Interviewer: The target is a GreA/GreB family elongation factor from Staphylococcus epidermidis.

Target sequence: TNPLIIEDNPHNNLLQIRKTLTFIQLPAHQQQTYQILPSPQPHPFKPKISNQSPMPKPLIPKPLNHQLRVPLPNRAQMNVKIVQIK

Starting minibinder: GPPPPINENNILLAIANALAEVKDDGDPATIPINLAAGLPPAVARFKRRDGKLRIVIEYKGKTKTADLDTDDDDKYEEFFATIRDLVAEAN

Computed backbone of the complex, before any changes:
Amino acid sequence: TNPLIIEDNPHNNLLQIRKTLTFIQLPAHQQQTYQILPSPQPHPFKPKISNQSPMPKPLIPKPLNHQLRVPLPNRAQMNVKIVQIK
Amino acid sequence: GPPPPINENNILLAIANALAEVKDDGDPATIPINLAAGLPPAVARFKRRDGKLRIVIEYKGKTKTADLDTDDDDKYEEFFATIRDLVAEAN
Repeated sequence: TNPLIIEDNPHNNLLQIRKTLTFIQLPAHQQQTYQILPSPQPHPFKPKISNQSPMPKPLIPKPLNHQLRVPLPNRAQMNVKIVQIK
Repeated sequence: GPPPPINENNILLAIANALAEVKDDGDPATIPINLAAGLPPAVARFKRRDGKLRIVIEYKGKTKTADLDTDDDDKYEEFFATIRDLVAEAN
């Protein structure tokens, strides 16, 4: 199910290494999905991201619906909200 | 009609991922970039030498190459312009 992903225990559904993160960028609501790995192998259509990259690093170990600003290169930042952890 | 504006934060996210994944003088990494809502992703291949990125971007069968020095703000603007040109050529 969708929203689904039902939260029985938020400590058991926290973002962790090797899980797949889906997040939205706010306010545009653009959604992206990455698997978080320590040494990702590239794949053009199944995106992977290092757990040391500045985007997922502050999100570990946050639960669903957590929202924060993450840093990007060129002194930019991005407001993200966790919408799925698998 | 005119193409939608590109989402520069998604491009910057791909650069951050490349900097975390691609070793100096190592194998290239292929990273998809969601350029704008409603468009298919571009596919970018990143190669790293001497701390700088060489990037080959493909979108709808069109290809552009760029070099990015992450310490040079003008190079980021040139890269965004290169991507805008690529999207315009493909539409």

All structures and binding outcomes here are predictions, not measurements.

The first step makes L12M and E21K in the binder, whose Leu12 rests against target Leu72 and Pro73, and Glu21 against target Pro40. What happens?

Designer: Computed binding goes down sharply. No reliable bound arrangement emerges, so contacts cannot explain the loss.

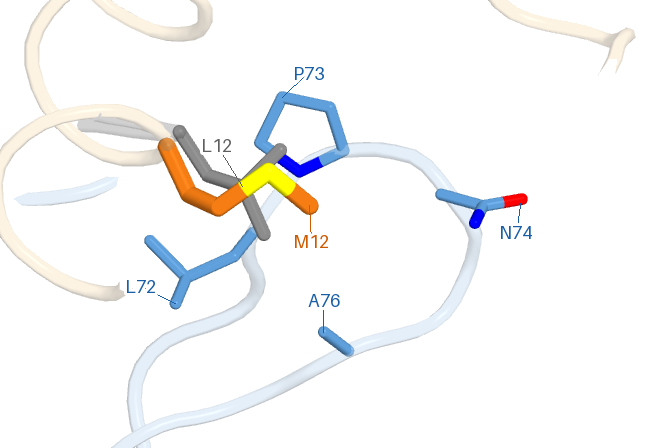
Binder L12M near target Leu72 and Pro73, with the old side chain gray, the new one orange and target residues blue. Dashes in these pictures mark polar contacts in a single prediction; the text follows the consensus of the predictions, so the two can differ.

Interviewer: Back on the starting design, what about A20Q and Y76N? Ala20 touches target Ser53, and Tyr76 lies against target Pro73 and Asn74.

Designer: Predicted affinity falls steeply, and the binder's placement becomes uncertain. Removing an aromatic ring from a proline surface may contribute.

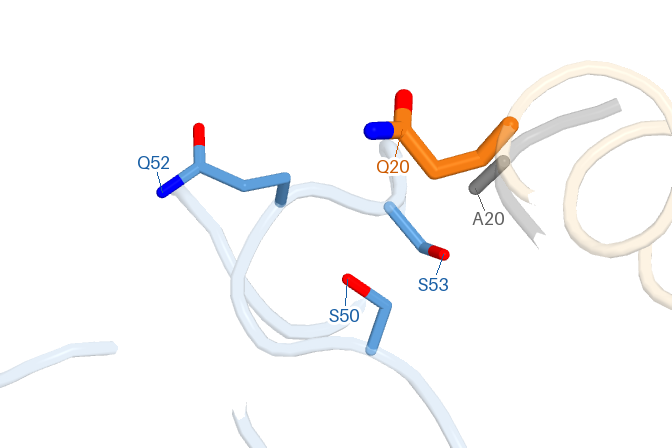
Binder A20Q near target Ser50, Gln52 and Ser53.

Interviewer: And L12F with N17I? Leu12 meets target Leu72 and Pro73, while Asn17 touches target Ile49 and hydrogen-bonds to Ser53.

Designer: The modelled interaction gets weaker. Phe12 additionally reaches target Asn74 and Ala76. Ile17 keeps target Ile49, but its side chain cannot hydrogen-bond, which may outweigh the added packing.

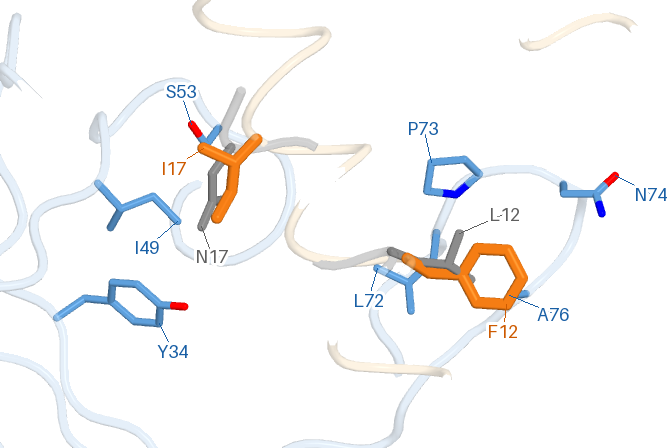
Binder L12F and N17I among target Ile49, Ser53, Leu72 and Pro73.

Interviewer: Next come L13D and A16T. Leu13 sits among target Tyr34, Met55, Leu72 and Met78, and Ala16 against target Pro54 and Pro73.

Designer: This pair is predicted to destabilize the complex greatly, leaving no dependable pose. Burying aspartate's charge in a hydrophobic pocket is a plausible cause.

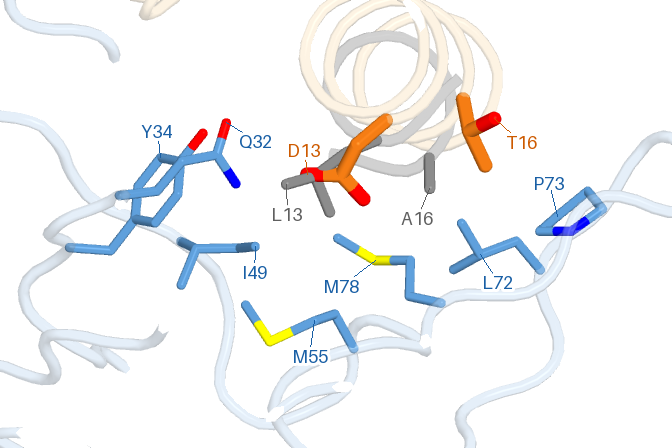
Binder L13D and A16T near target Tyr34, Met55, Pro73 and Met78.

Interviewer: Suppose that same pocket gets L13V, while E21L replaces the glutamate beside target Pro40?

Designer: Predicted affinity rises, and this becomes the running best. Val13 keeps target Tyr34, Met55 and Met78, while Leu21 touches target Pro40 and Ser50. Binder Asn17 trades its hydrogen bond to target Ser53 for bonds to the backbone of Lys48 and Ser50. The smaller valine may let the helix settle, and leucine may suit proline better than glutamate does, but their contributions are not separated.

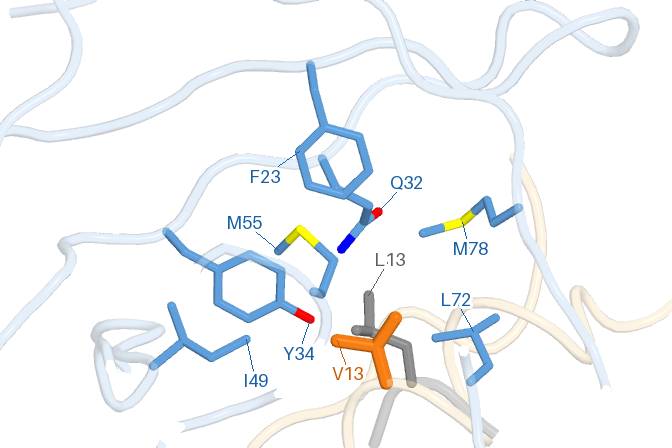
Binder L13V among target Tyr34, Met55, Leu72 and Met78.

Interviewer: Carrying those forward, what do N9S and A16L do? Asn9 contacts target Leu72 and Met78, and Ala16 target Pro54 and Pro73.

Designer: The design is predicted to bind far more weakly. Ser9 only grazes the target, Leu16 adds target Leu72, and binder Asn34 loses its hydrogen bond to target Gln32. Both lost packing and crowding could matter.

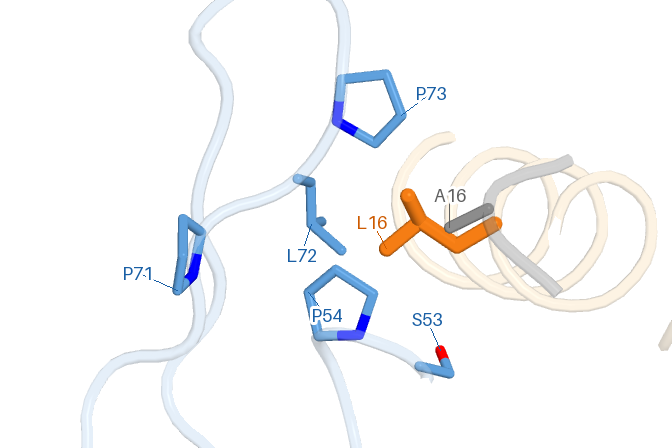
Binder A16L beside target Pro54, Leu72 and Pro73.

Interviewer: How about L12E and N34T? Leu12 covers target Leu72 and Pro73, and Asn34, in a binder loop, hydrogen-bonds to target Gln32.

Designer: There is a large fall in predicted affinity, with no trustworthy pose. Glutamate probably suits that nonpolar patch poorly, though the loop substitution could also hurt.

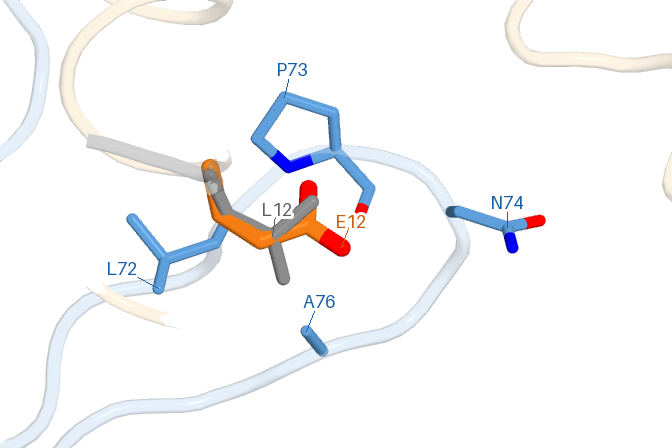
Binder L12E near target Leu72 and Pro73.

Interviewer: What if A16L, beside the target prolines, comes with N10L? Asn10 hydrogen-bonds to target Gln25 and touches Gln32.

Designer: Computed binding goes down. Leu10 keeps target Gln32 but loses the hydrogen bond, and Leu16 again adds target Leu72. Both A16L designs lose ground, suggesting limited room there, though neither isolates it.

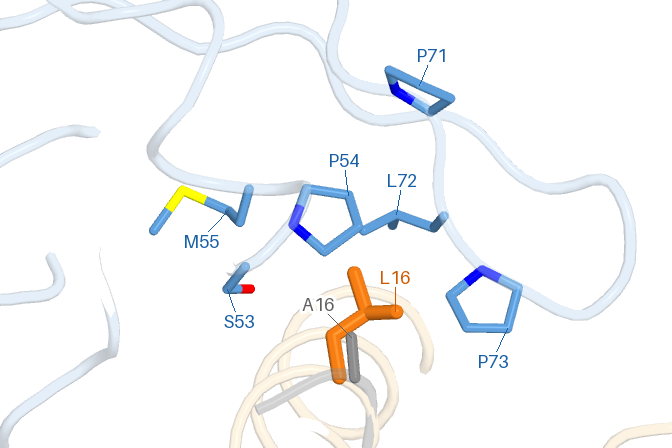
Binder A16L near target Pro54, Met55 and Pro73.

Interviewer: Consider I31M and D73H. Ile31, on the binder's first strand, has no lasting target contact. Asp73, on its second helix, just brushes target Asn74 and Arg75.

Designer: Together they are predicted to stabilize the complex, and both join the running best. His73 lies against target Asn74 and hydrogen-bonds to it, while Met31 skims target His43 and Pro44. Binder Val13 gains target Leu72, and binder Pro32 gains target Phe45. Histidine pairing with the amide may help, but so may a shift in the strand.

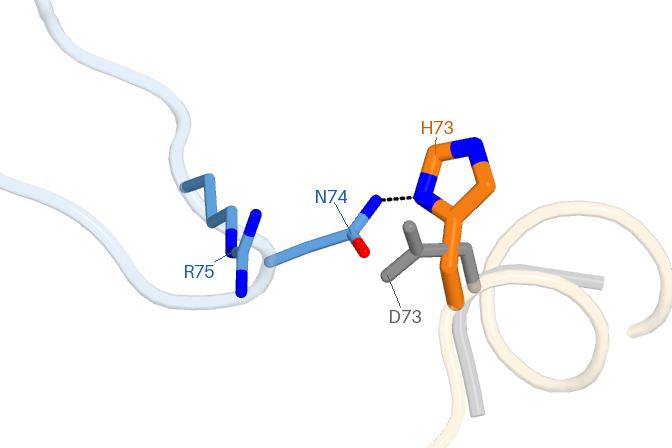
Binder D73H beside target Asn74 and Arg75.

Interviewer: From there, what of N17D and P32I? Asn17 bonds to the target backbone at Lys48 and Ser50, and Pro32 nestles against target Pro44, Phe45 and Pro47.

Designer: Predicted affinity falls. Asp17 keeps the bond to target Ser50 but not Lys48, perhaps because aspartate lacks asparagine's hydrogen-bond donor. Ile32 retains only target Pro44, so lost loop packing may contribute.

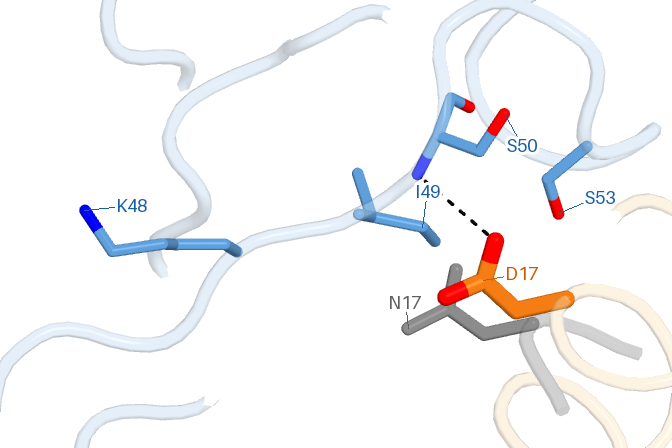
Binder N17D near target Lys48, Ile49 and Ser50.

Interviewer: And L12E with A16D? Between them, Leu12 and Ala16 cover target Pro54, Leu72 and Pro73.

Designer: The modelled interaction gets much weaker, and the binder finds no convincing placement. That nonpolar surface probably offers the carboxylates nothing in exchange for shedding water.

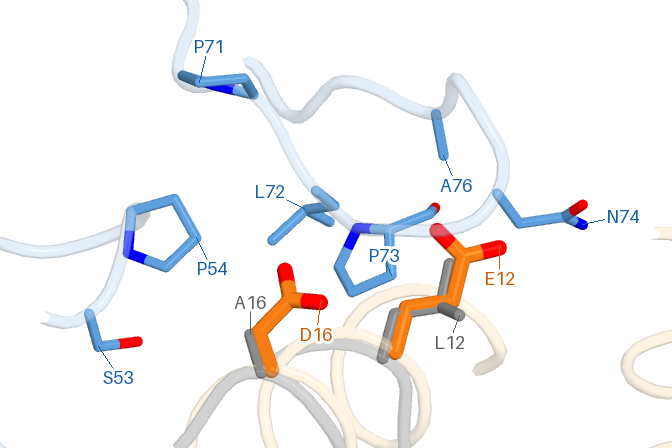
Binder A16D and L12E, laid onto the earlier design's pose, near target Pro54, Leu72 and Pro73.

Interviewer: What about V43M and Y76N? Val43, on the binder's second strand, touches target Pro44, and Tyr76 meets target Pro73 and Asn74.

Designer: Computed binding goes down a long way. Met43 keeps its contact, while Asn76 hydrogen-bonds to target Asn74 but leaves Pro73. Binder Thr30 also loses its backbone bond to target His43. The new polar contact may be a poor replacement for ring packing.

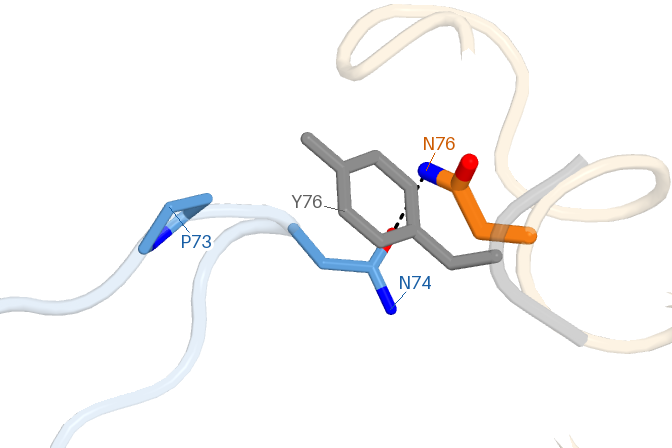
Binder Y76N beside target Pro73 and Asn74.

Interviewer: Now take V13F and L21Y. Val13 occupies the target's hydrophobic pocket, and Leu21 contacts target Pro40 and Ser50.

Designer: This design is predicted to bind much more weakly. Phe13 additionally reaches target Phe23 and Ile49, but Tyr21 loses target Ser50, and binder Thr30 loses its backbone bond. The bulky rings may push other parts of the interface apart.

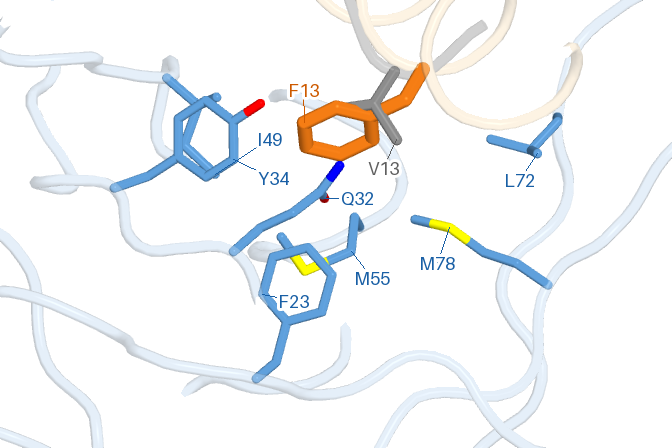
Binder V13F among target Phe23, Tyr34, Ile49 and Met55.

Interviewer: How do N10H and Y76K fare? Asn10 bonds to target Gln25, and Tyr76 leans on target Pro73 and Asn74.

Designer: Predicted affinity falls heavily. Without a credible pose, I can only suspect the loss of the amide's hydrogen bond and the ring's packing.

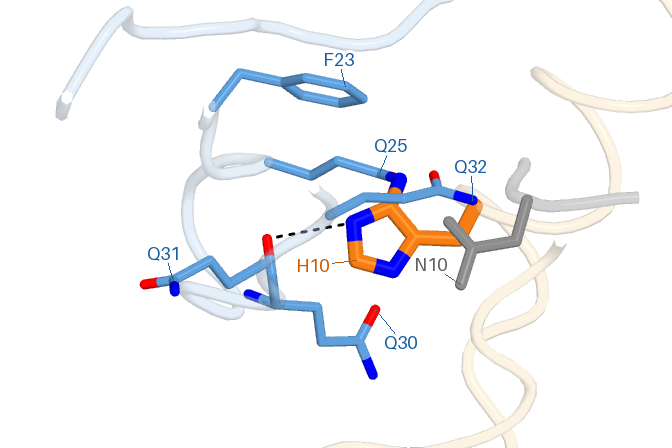
Binder N10H near target Gln25, Gln30 and Gln32.

Interviewer: And N17D with Y76F? Asn17 holds the target backbone at Lys48 and Ser50, while Tyr76 covers target Pro73 and Asn74.

Designer: They are predicted to destabilize the complex severely. Phe76 preserves tyrosine's contacts, whereas Asp17 loses the backbone bonds and touches only target Ser53. That points toward aspartate, though the missing tyrosine hydroxyl could matter too.

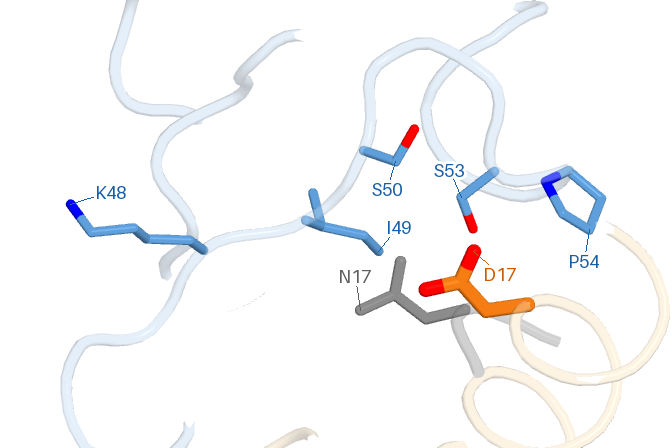
Binder N17D near target Lys48, Ser50 and Ser53.

Interviewer: What happens with L12I and I15K? Leu12 contacts target Leu72 and Pro73, and Ile15 hardly reaches that proline.

Designer: The modelled interaction gets far weaker. Ile12 loses target Leu72, Lys15 makes no persistent contact, and binder Ala16 leaves target Pro73. Shape may matter at position 12, since even leucine's isomer packs differently.

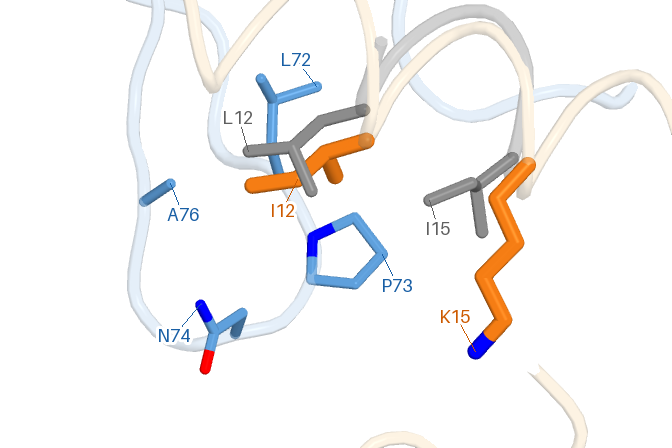
Binder L12I and I15K near target Leu72 and Pro73.

Interviewer: Which design is best overall?

Designer: The one carrying L13V, E21L, I31M and D73H. It is predicted to bind far more tightly than the start, with a confidently modelled interface.

Final sequence: GPPPPINENNILVAIANALALVKDDGDPATMPINLAAGLPPAVARFKRRDGKLRIVIEYKGKTKTADLDTDDHDKYEEFFATIRDLVAEAN

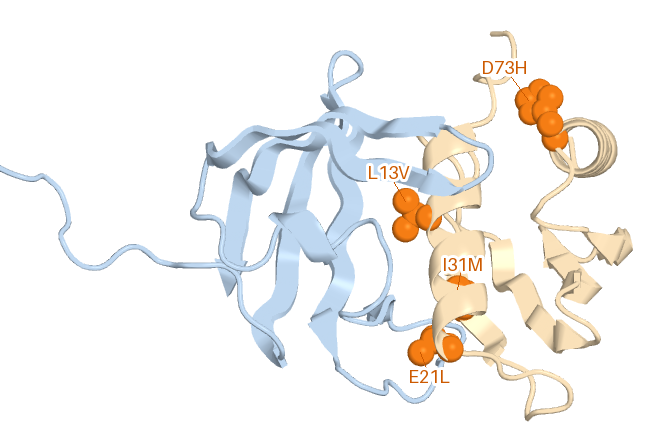
The final complex, with the target pale blue, the binder pale orange and side chains that differ from the start as orange spheres.

Interviewer: So what does this target want from a binder?

Designer: The predictions favor a first helix with closely fitted nonpolar side chains: Leu12 against target Leu72 and Pro73, a compact Val13 in the pocket, a small Ala16 by the target prolines, and Leu21 on target Pro40. Neutral amides at binder positions 10 and 17 supply hydrogen bonds to target Gln25 and the backbone of Lys48 and Ser50.

Beyond that helix, they favor binder Thr30 and Pro32 along the target loop from His43 to Pro47, a hydrogen-bonding His73 at target Asn74, and Tyr76's ring on target Pro73.

Because substitutions come in pairs, these individual preferences are inferences. The predictions argue against negative charge at binder positions 12, 13, 16 and 17, extra bulk at 13 and 16, and removing the ring at 76, even when a replacement makes new contacts.